Scientist: Our target is the alpha1 subunit of platelet-activating factor acetylhydrolase IB, and the binder is a nanobody.

The target sequence is MSGEGENPASKPTPVQDVQGDGRWMSLHHRFVADSKDKEPEVVFIGDSLVQLMHQCEIWRELFSPLHALNFGIGGDSTQHVLWRLENGELEHIRPKIVVVWVGTNNHSHTAEQVTGGIKAIVQLVNKLQPQARVVVLVRALEEWQRKRGSGCGGTCL

The starting nanobody is QVQLVESGGGLVQAGDSLRLSCAASGRDFDRYHMAWFRQAPGKEREFVAAILSVTGTTYYADSVRGRFTISKDNAKNTVNLRMNSLKSEDTAIYYCAAVRRGYYRNYNQPEDYAYWGQGTQVTVSS

The predicted pose of the binder on its target:
Amino acid sequence: MSGEGENPASKPTPVQDVQGDGRWMSLHHRFVADSKDKEPEVVFIGDSLVQLMHQCEIWRELFSPLHALNFGIGGDSTQHVLWRLENGELEHIRPKIVVVWVGTNNHSHTAEQVTGGIKAIVQLVNKLQPQARVVVLVRALEEWQRKRGSGCGGTCL
Amino acid sequence: QVQLVESGGGLVQAGDSLRLSCAASGRDFDRYHMAWFRQAPGKEREFVAAILSVTGTTYYADSVRGRFTISKDNAKNTVNLRMNSLKSEDTAIYYCAAVRRGYYRNYNQPEDYAYWGQGTQVTVSS
């Protein structure tokens, strides 16, 4: 038994449904269902930072022409993204690029644990989508977006 | 349709080991999450162990952690449960369960699994 099973950031885990409304699972199932009719060149998966990109002009200019799919769910941590990948969010598509942006919500995890979770995500994407290039976004874009967003009153540019 | 057949149950003494096997019929076995559940007389079916189809990540109920090991052999279409240090409270009918990935919410909920075996009896005498 390896020490990898002890890193909670790298163990696929569904979000606990605290509000009892099933919203997280419904979003996941919607992403899976919506992907069945699409042929995206790029897919984004992650937390609210990914989710908010869908509202930005840069999405329309750069990513809509690529038929990009946005699988952002606010609040997700690395283990929640792992669960969604384990459970079909890439199953019906053959993207050329998978962009991963997650980790800022792993508040109870060490930097080493979060790194392990991101590595597990990359390994899982490589296994599920061997034809795809995996791009991992880092904190520099996160801070750039935060600076711009705080002064914009809802516009993400 | 997926059919699951458990084997390997029996009567053993406390402290003994036992290995349960679950044979799956059909194709695409590698796409199924697999689990073991158990049911003692007069009690509800309870989660024992699960293994995920892609990563092979395993989950265990607290009552069996460190004593039981779940494994999956996609080449043989089998799932196994190796049970060490058996206790009288492990006495139950053990059920193999399967669900195609993408169709379940939680690994430890019986209602999330679509396919079930008939069960195999494990009796641990003290």

Where do they meet?

Colleague: At a helical patch around target E86, N87 and E91, flanked by L124 and a loop carrying K11 and P12. The nanobody mainly uses its CDR2 and CDR3 loops. Numbering is sequential along each chain, not by an antibody scheme. All structures and effects on binding are computed predictions, not measurements.

Scientist: What does S53G do in the nanobody's CDR2?

Colleague: It gives a predicted loss. Serine makes a backbone hydrogen bond to target E86, whereas glycine only grazes that residue, perhaps because the loop becomes more flexible.

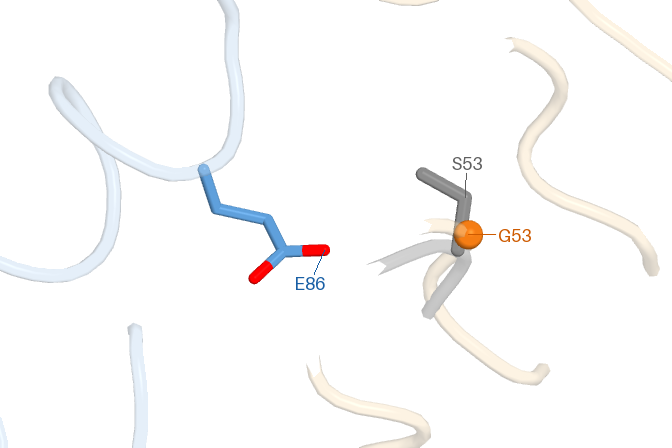
S53G beside target E86, with the old side chain gray, the new one orange and target residues blue. These views use one predicted model apiece and draw its polar contacts as dashes; the description keeps to bonds found in a majority of the models.

Scientist: What about L52F in CDR2, with R101L and G102F in CDR3?

Colleague: The predicted effect is strongly negative. The parent sequence rests L52 against target P12 and E86, and its R101 forms a salt bridge with target E91. Lost charge and added bulk could both matter, but the mutant cannot be placed reliably, so its contacts are unknown.

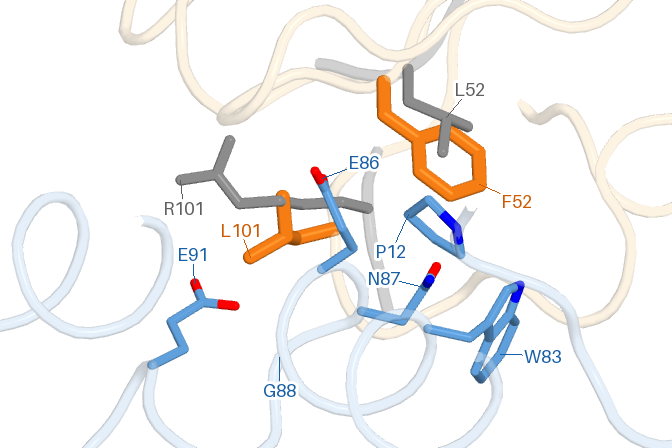
L52F and R101L near target P12, E86 and E91.

Scientist: And N106D in CDR3?

Colleague: It is predicted to be harmless. Both side chains merely brush target P14, so the added charge has no evident partner. The starting design remains the parent sequence.

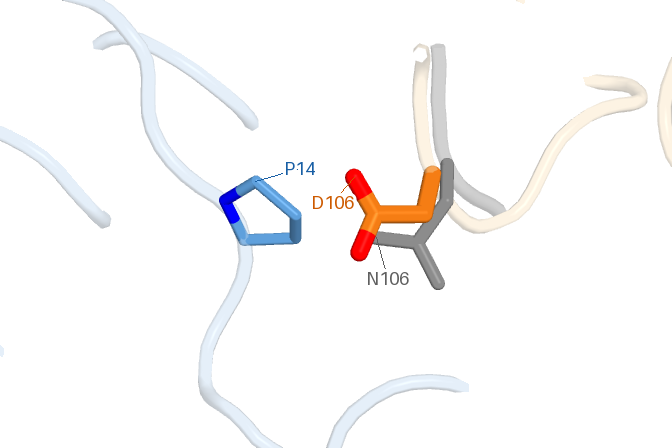
N106D beside target P14.

Scientist: How about V54I in CDR2, with N106Y and A114D in CDR3?

Colleague: That is a predicted gain, and this mutant becomes the parent sequence. Isoleucine keeps valine's contacts with target E86, L124, K127 and L128, offering more nonpolar surface. Tyrosine reaches further than asparagine, lying against target P14 and M25 and hydrogen-bonding to the V15 backbone. Binder position 114 makes no lasting contact either way. Better packing is plausible, but no mutation can be credited alone.

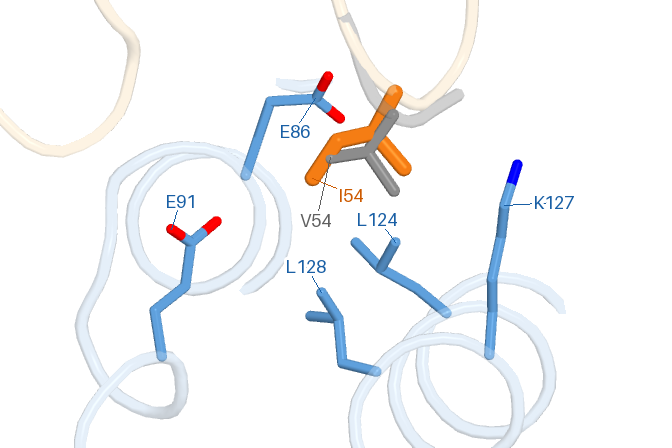
V54I among target E86, L124, K127 and L128.

Scientist: What happens with Y104M in CDR3?

Colleague: The modelled interaction gets stronger, and the mutation is kept. Tyrosine lies against target M25, H28 and H29; methionine instead meets target W83 and makes a backbone hydrogen bond to H29. Its flexible, sulfur-containing side chain may suit the tryptophan ring. Binder R105 also regains a contact with target M25.

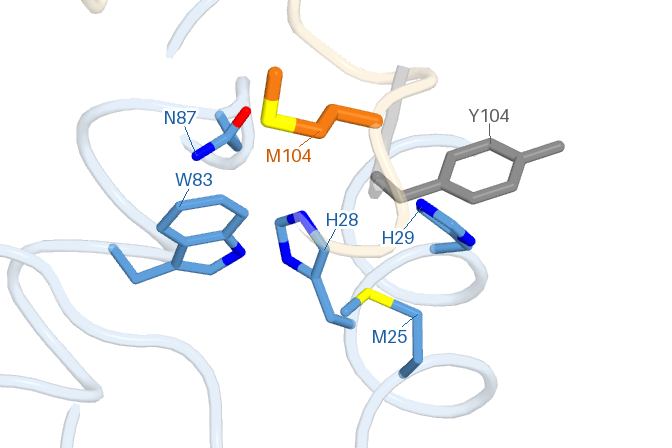
Y104M near target M25, H28, H29 and W83.

Scientist: And L52Y, T55G and Y106N together?

Colleague: They are predicted to destabilize the complex greatly, and no dependable arrangement emerges. In the parent sequence, L52 touches target P12, W83 and E86, while T55 hydrogen-bonds to target E86. Crowding at binder position 52, the missing hydroxyl at 55 and the lost ring at 106 might each contribute.

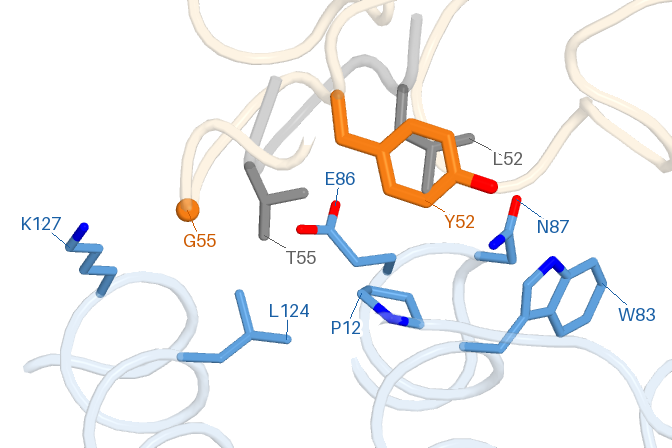
L52Y and T55G near target P12, W83, E86 and L124.

Scientist: What about L52G, S53D, R101S and Y103F?

Colleague: The predicted loss is large. The mutant gives up the leucine's bulk and the arginine that pairs with target E91, and adds an acid where serine meets target E86. Binder Y103 has little contact to lose. With no trustworthy placement, the cause stays uncertain.

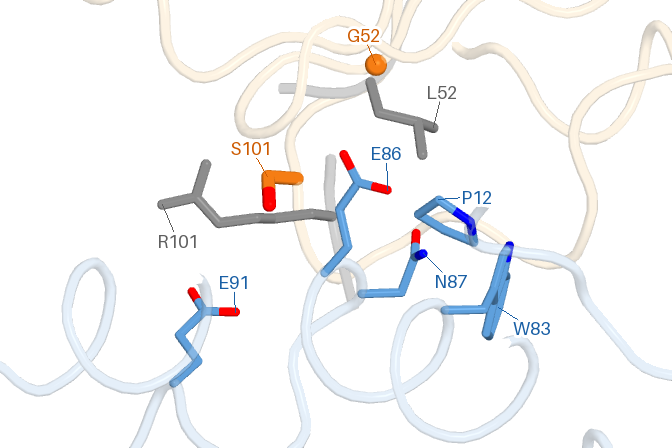
L52G and R101S near target P12, W83, E86 and E91.

Scientist: And H33R in CDR1, with L52F, I54H and Y106D?

Colleague: This set is predicted to be very harmful. Binder H33 normally leans on target E86 and hydrogen-bonds to target N87, and the other three positions supply nonpolar packing. Several supports change at once, and the new geometry is too uncertain to assign blame.

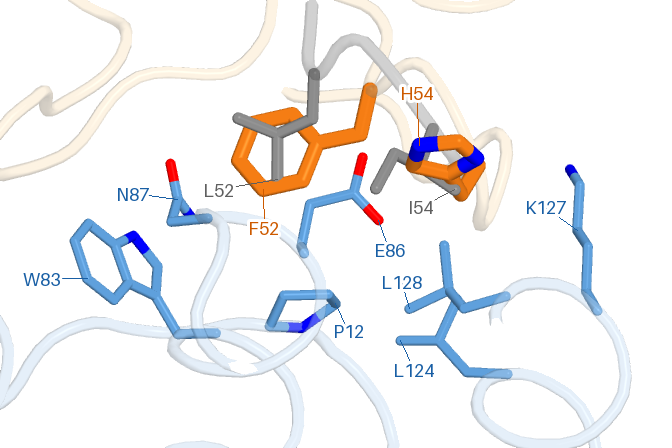
I54H and L52F near target W83, E86, L124 and L128.

Scientist: What does L52F do alone?

Colleague: The modelled interaction gets weaker. Phenylalanine touches target P12, W83 and E86 just as leucine does, but binder Y107 loses its contact with target W83. The ring may interfere with neighboring packing.

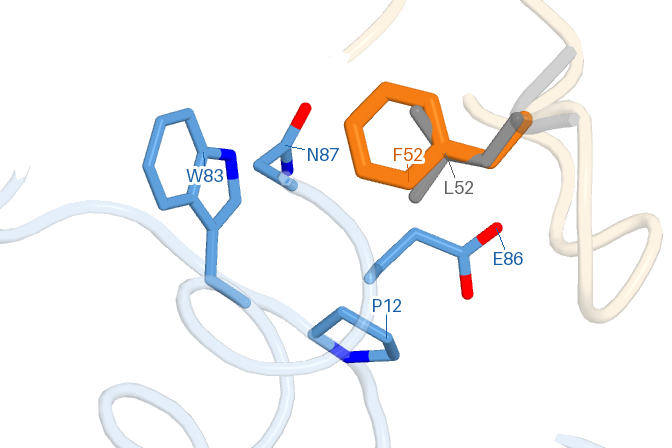
L52F among target P12, W83 and E86.

Scientist: And Y103H in CDR3?

Colleague: Its predicted effect is neutral. Tyrosine only skims target H29 and K36, and histidine has no steady partner, so little seems at stake.

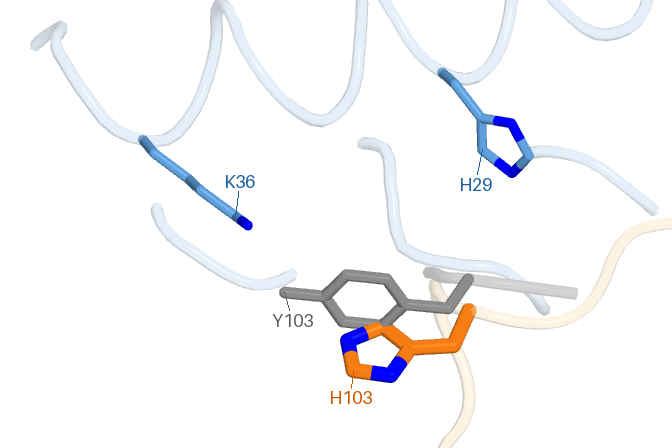
Y103H near target H29 and K36.

Scientist: How about T57S in CDR2?

Colleague: The modelled interaction is about unchanged. Serine, a methyl group smaller, loses contact with target K11 but still meets P12. Neither this nor Y103H is adopted here.

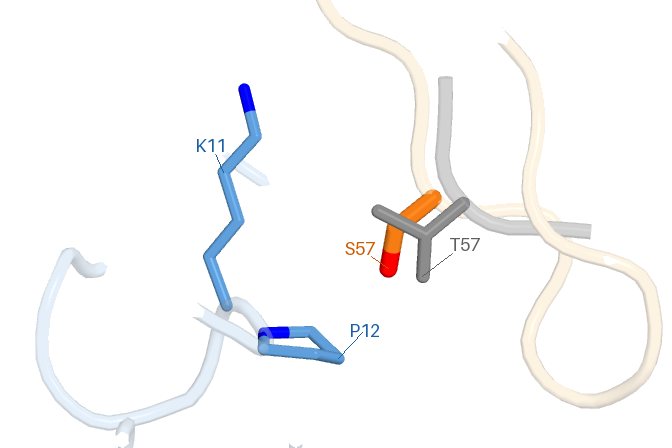
T57S beside target K11 and P12.

Scientist: What does I54T do?

Colleague: It is predicted to destabilize the complex. Threonine still meets target E86, L124 and K127, but loses the L128 contact and the backbone hydrogen bond to K127. A smaller, polar side chain probably suits these leucines less well.

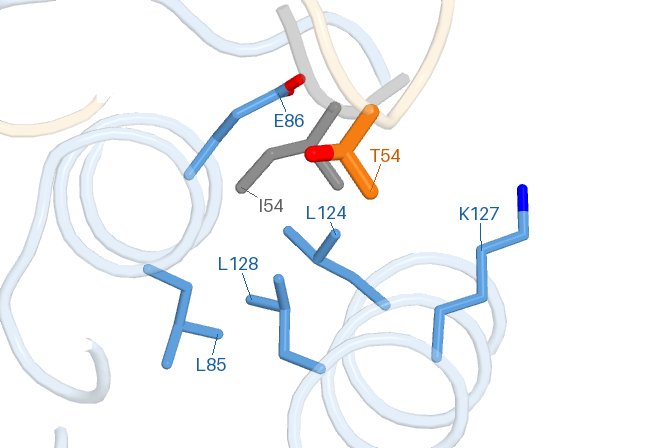
I54T among target E86, L124, K127 and L128.

Scientist: And R31M in CDR1?

Colleague: There is no clear predicted gain or loss, so the parent sequence stands. Methionine gives up the salt bridge to target E91 and hardly reaches that residue. Binder R101 also pairs with it, which may make R31 dispensable.

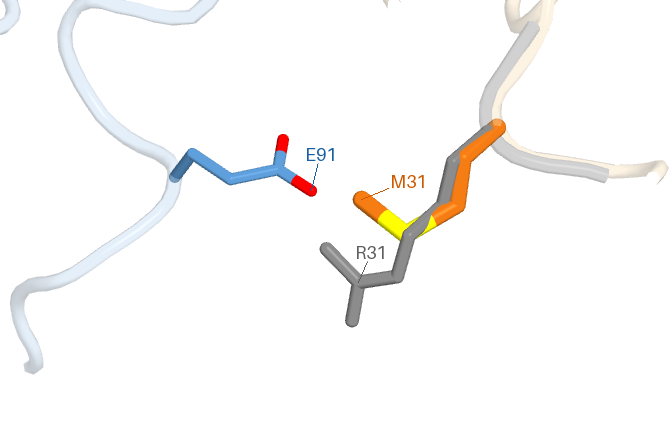
R31M beside target E91.

Scientist: What about combining T55S, T57S, Y103H and Y113V?

Colleague: The combination is predicted to be helpful, and all four enter the parent sequence. Binder S55 keeps threonine's hydrogen bonds to target E86 but sheds its packing against E86 and L124. Binder R101 now rests on target E86, while binder I54 loses its backbone bond to target K127. Binder S57 retains target P12, and H103 and V113 in CDR3 have no steady contacts. These shifts don't clearly explain the gain, and T57S and Y103H are each neutral alone.

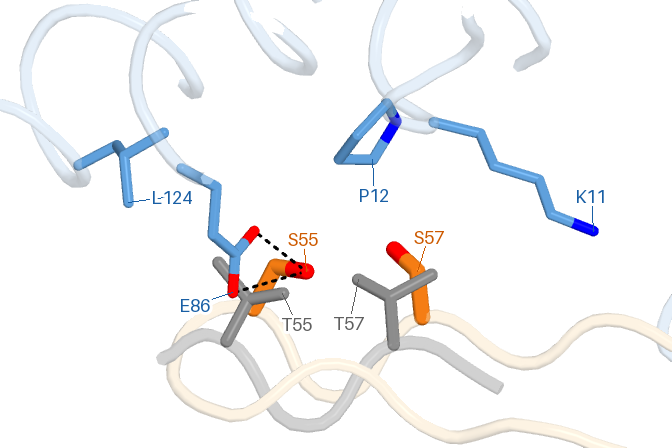
T55S and T57S near target K11, P12, E86 and L124.

Scientist: How does I54M fare?

Colleague: It is predicted to be harmless, though it isn't kept. Methionine preserves the backbone bond to target E86 and the packing against E86, L124, K127 and L128, suggesting that nonpolar reach matters more than exact shape.

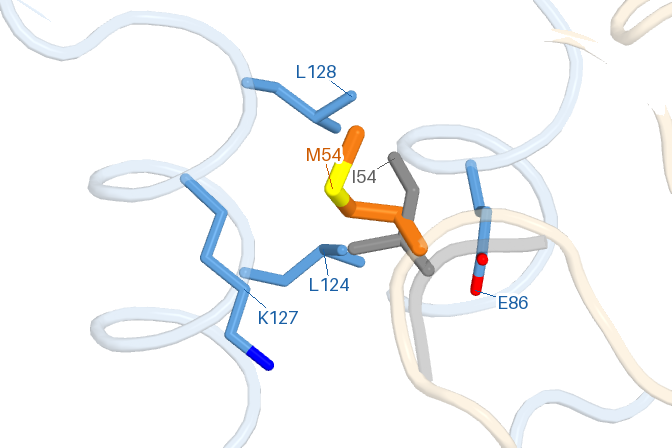
I54M among target E86, L124, K127 and L128.

Scientist: And R31I, S53A, S55A and G102M?

Colleague: The net predicted effect is neutral, leaving the parent sequence in place. The binder loses R31's salt bridge to target E91, S55's side-chain bond to target E86 and some packing elsewhere. In exchange, its A53 makes a backbone bond to target E86, and its M102 reaches target E91 and H92, unlike glycine. These changes may cancel.

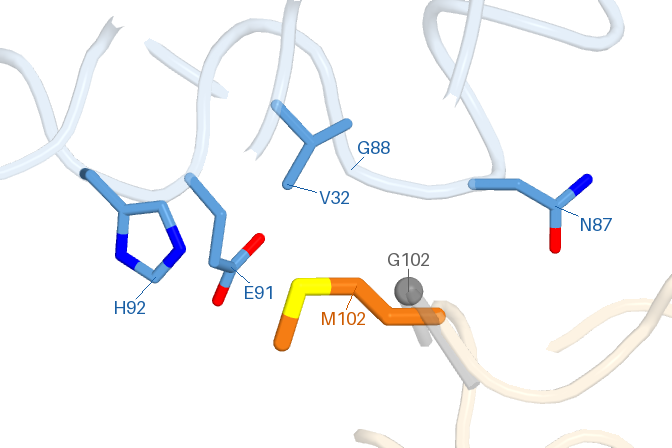
G102M near target N87, E91 and H92.

Scientist: What about L52F with T58E and Q109E?

Colleague: Predicted binding stays about level, and the mutant isn't adopted. Binder E58 keeps threonine's backbone bond to target K11, and position 109 in CDR3 has no steady contact. Phenylalanine retains leucine's partners, but binder M104 and Y107 both lose target W83. The contacts don't explain why L52F is tolerated here; both the accompanying mutations and the parent sequence differ.

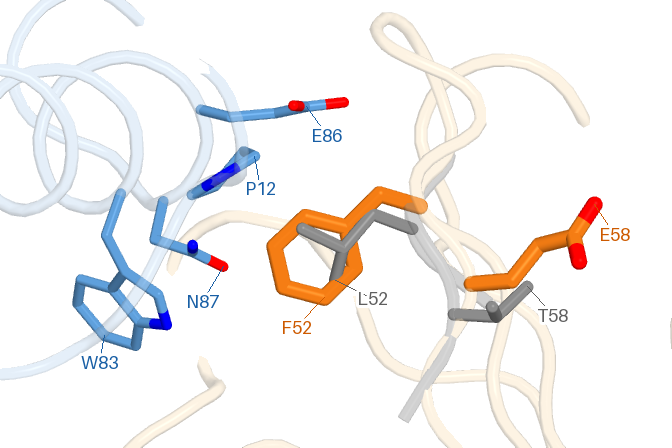
L52F and T58E, with target P12, W83 and E86.

Scientist: Which design comes out best overall?

Colleague: The one carrying V54I, T55S, T57S, Y103H, Y104M, N106Y, Y113V and A114D. It shows a large predicted gain over the start, with a confidently modelled interface.

Its sequence is QVQLVESGGGLVQAGDSLRLSCAASGRDFDRYHMAWFRQAPGKEREFVAAILSISGSTYYADSVRGRFTISKDNAKNTVNLRMNSLKSEDTAIYYCAAVRRGHMRYYNQPEDVDYWGQGTQVTVSS

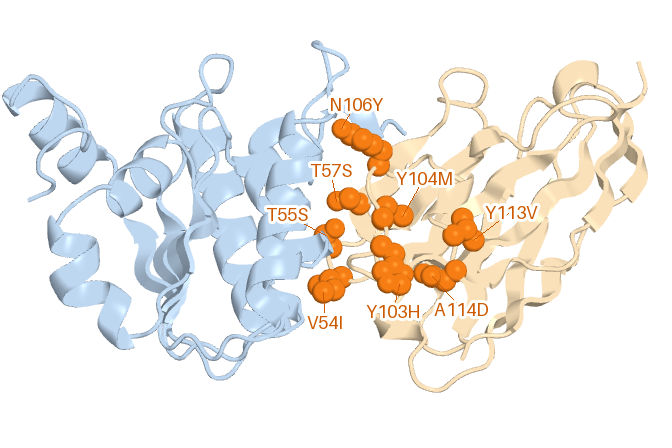
The final complex, with the target pale blue, the binder pale orange and side chains that differ from the start as orange spheres.

Scientist: So what does this target want from a binder?

Colleague: The predictions favor hydrogen bonds to target E86, surrounded by nonpolar packing. In the binder's CDR2, that means leucine at 52, isoleucine or methionine at 54 to reach target L124 and L128, and a small residue such as serine at 55. In CDR3, they favor methionine at 104 against target W83 and, less certainly, tyrosine at 106 against target P14 and M25. The best design also keeps binder H33 bonded to target N87, binder R101 paired with target E91, and binder T58 and Y59 along the target's K11 loop, though none is changed in isolation.

Binder positions 31, 57 and 103 look tolerant. The predictions argue against glycine at 53, a small polar residue at 54, and replacing several central contacts with very different chemistry at once. An aromatic ring at 52 is at best tolerated.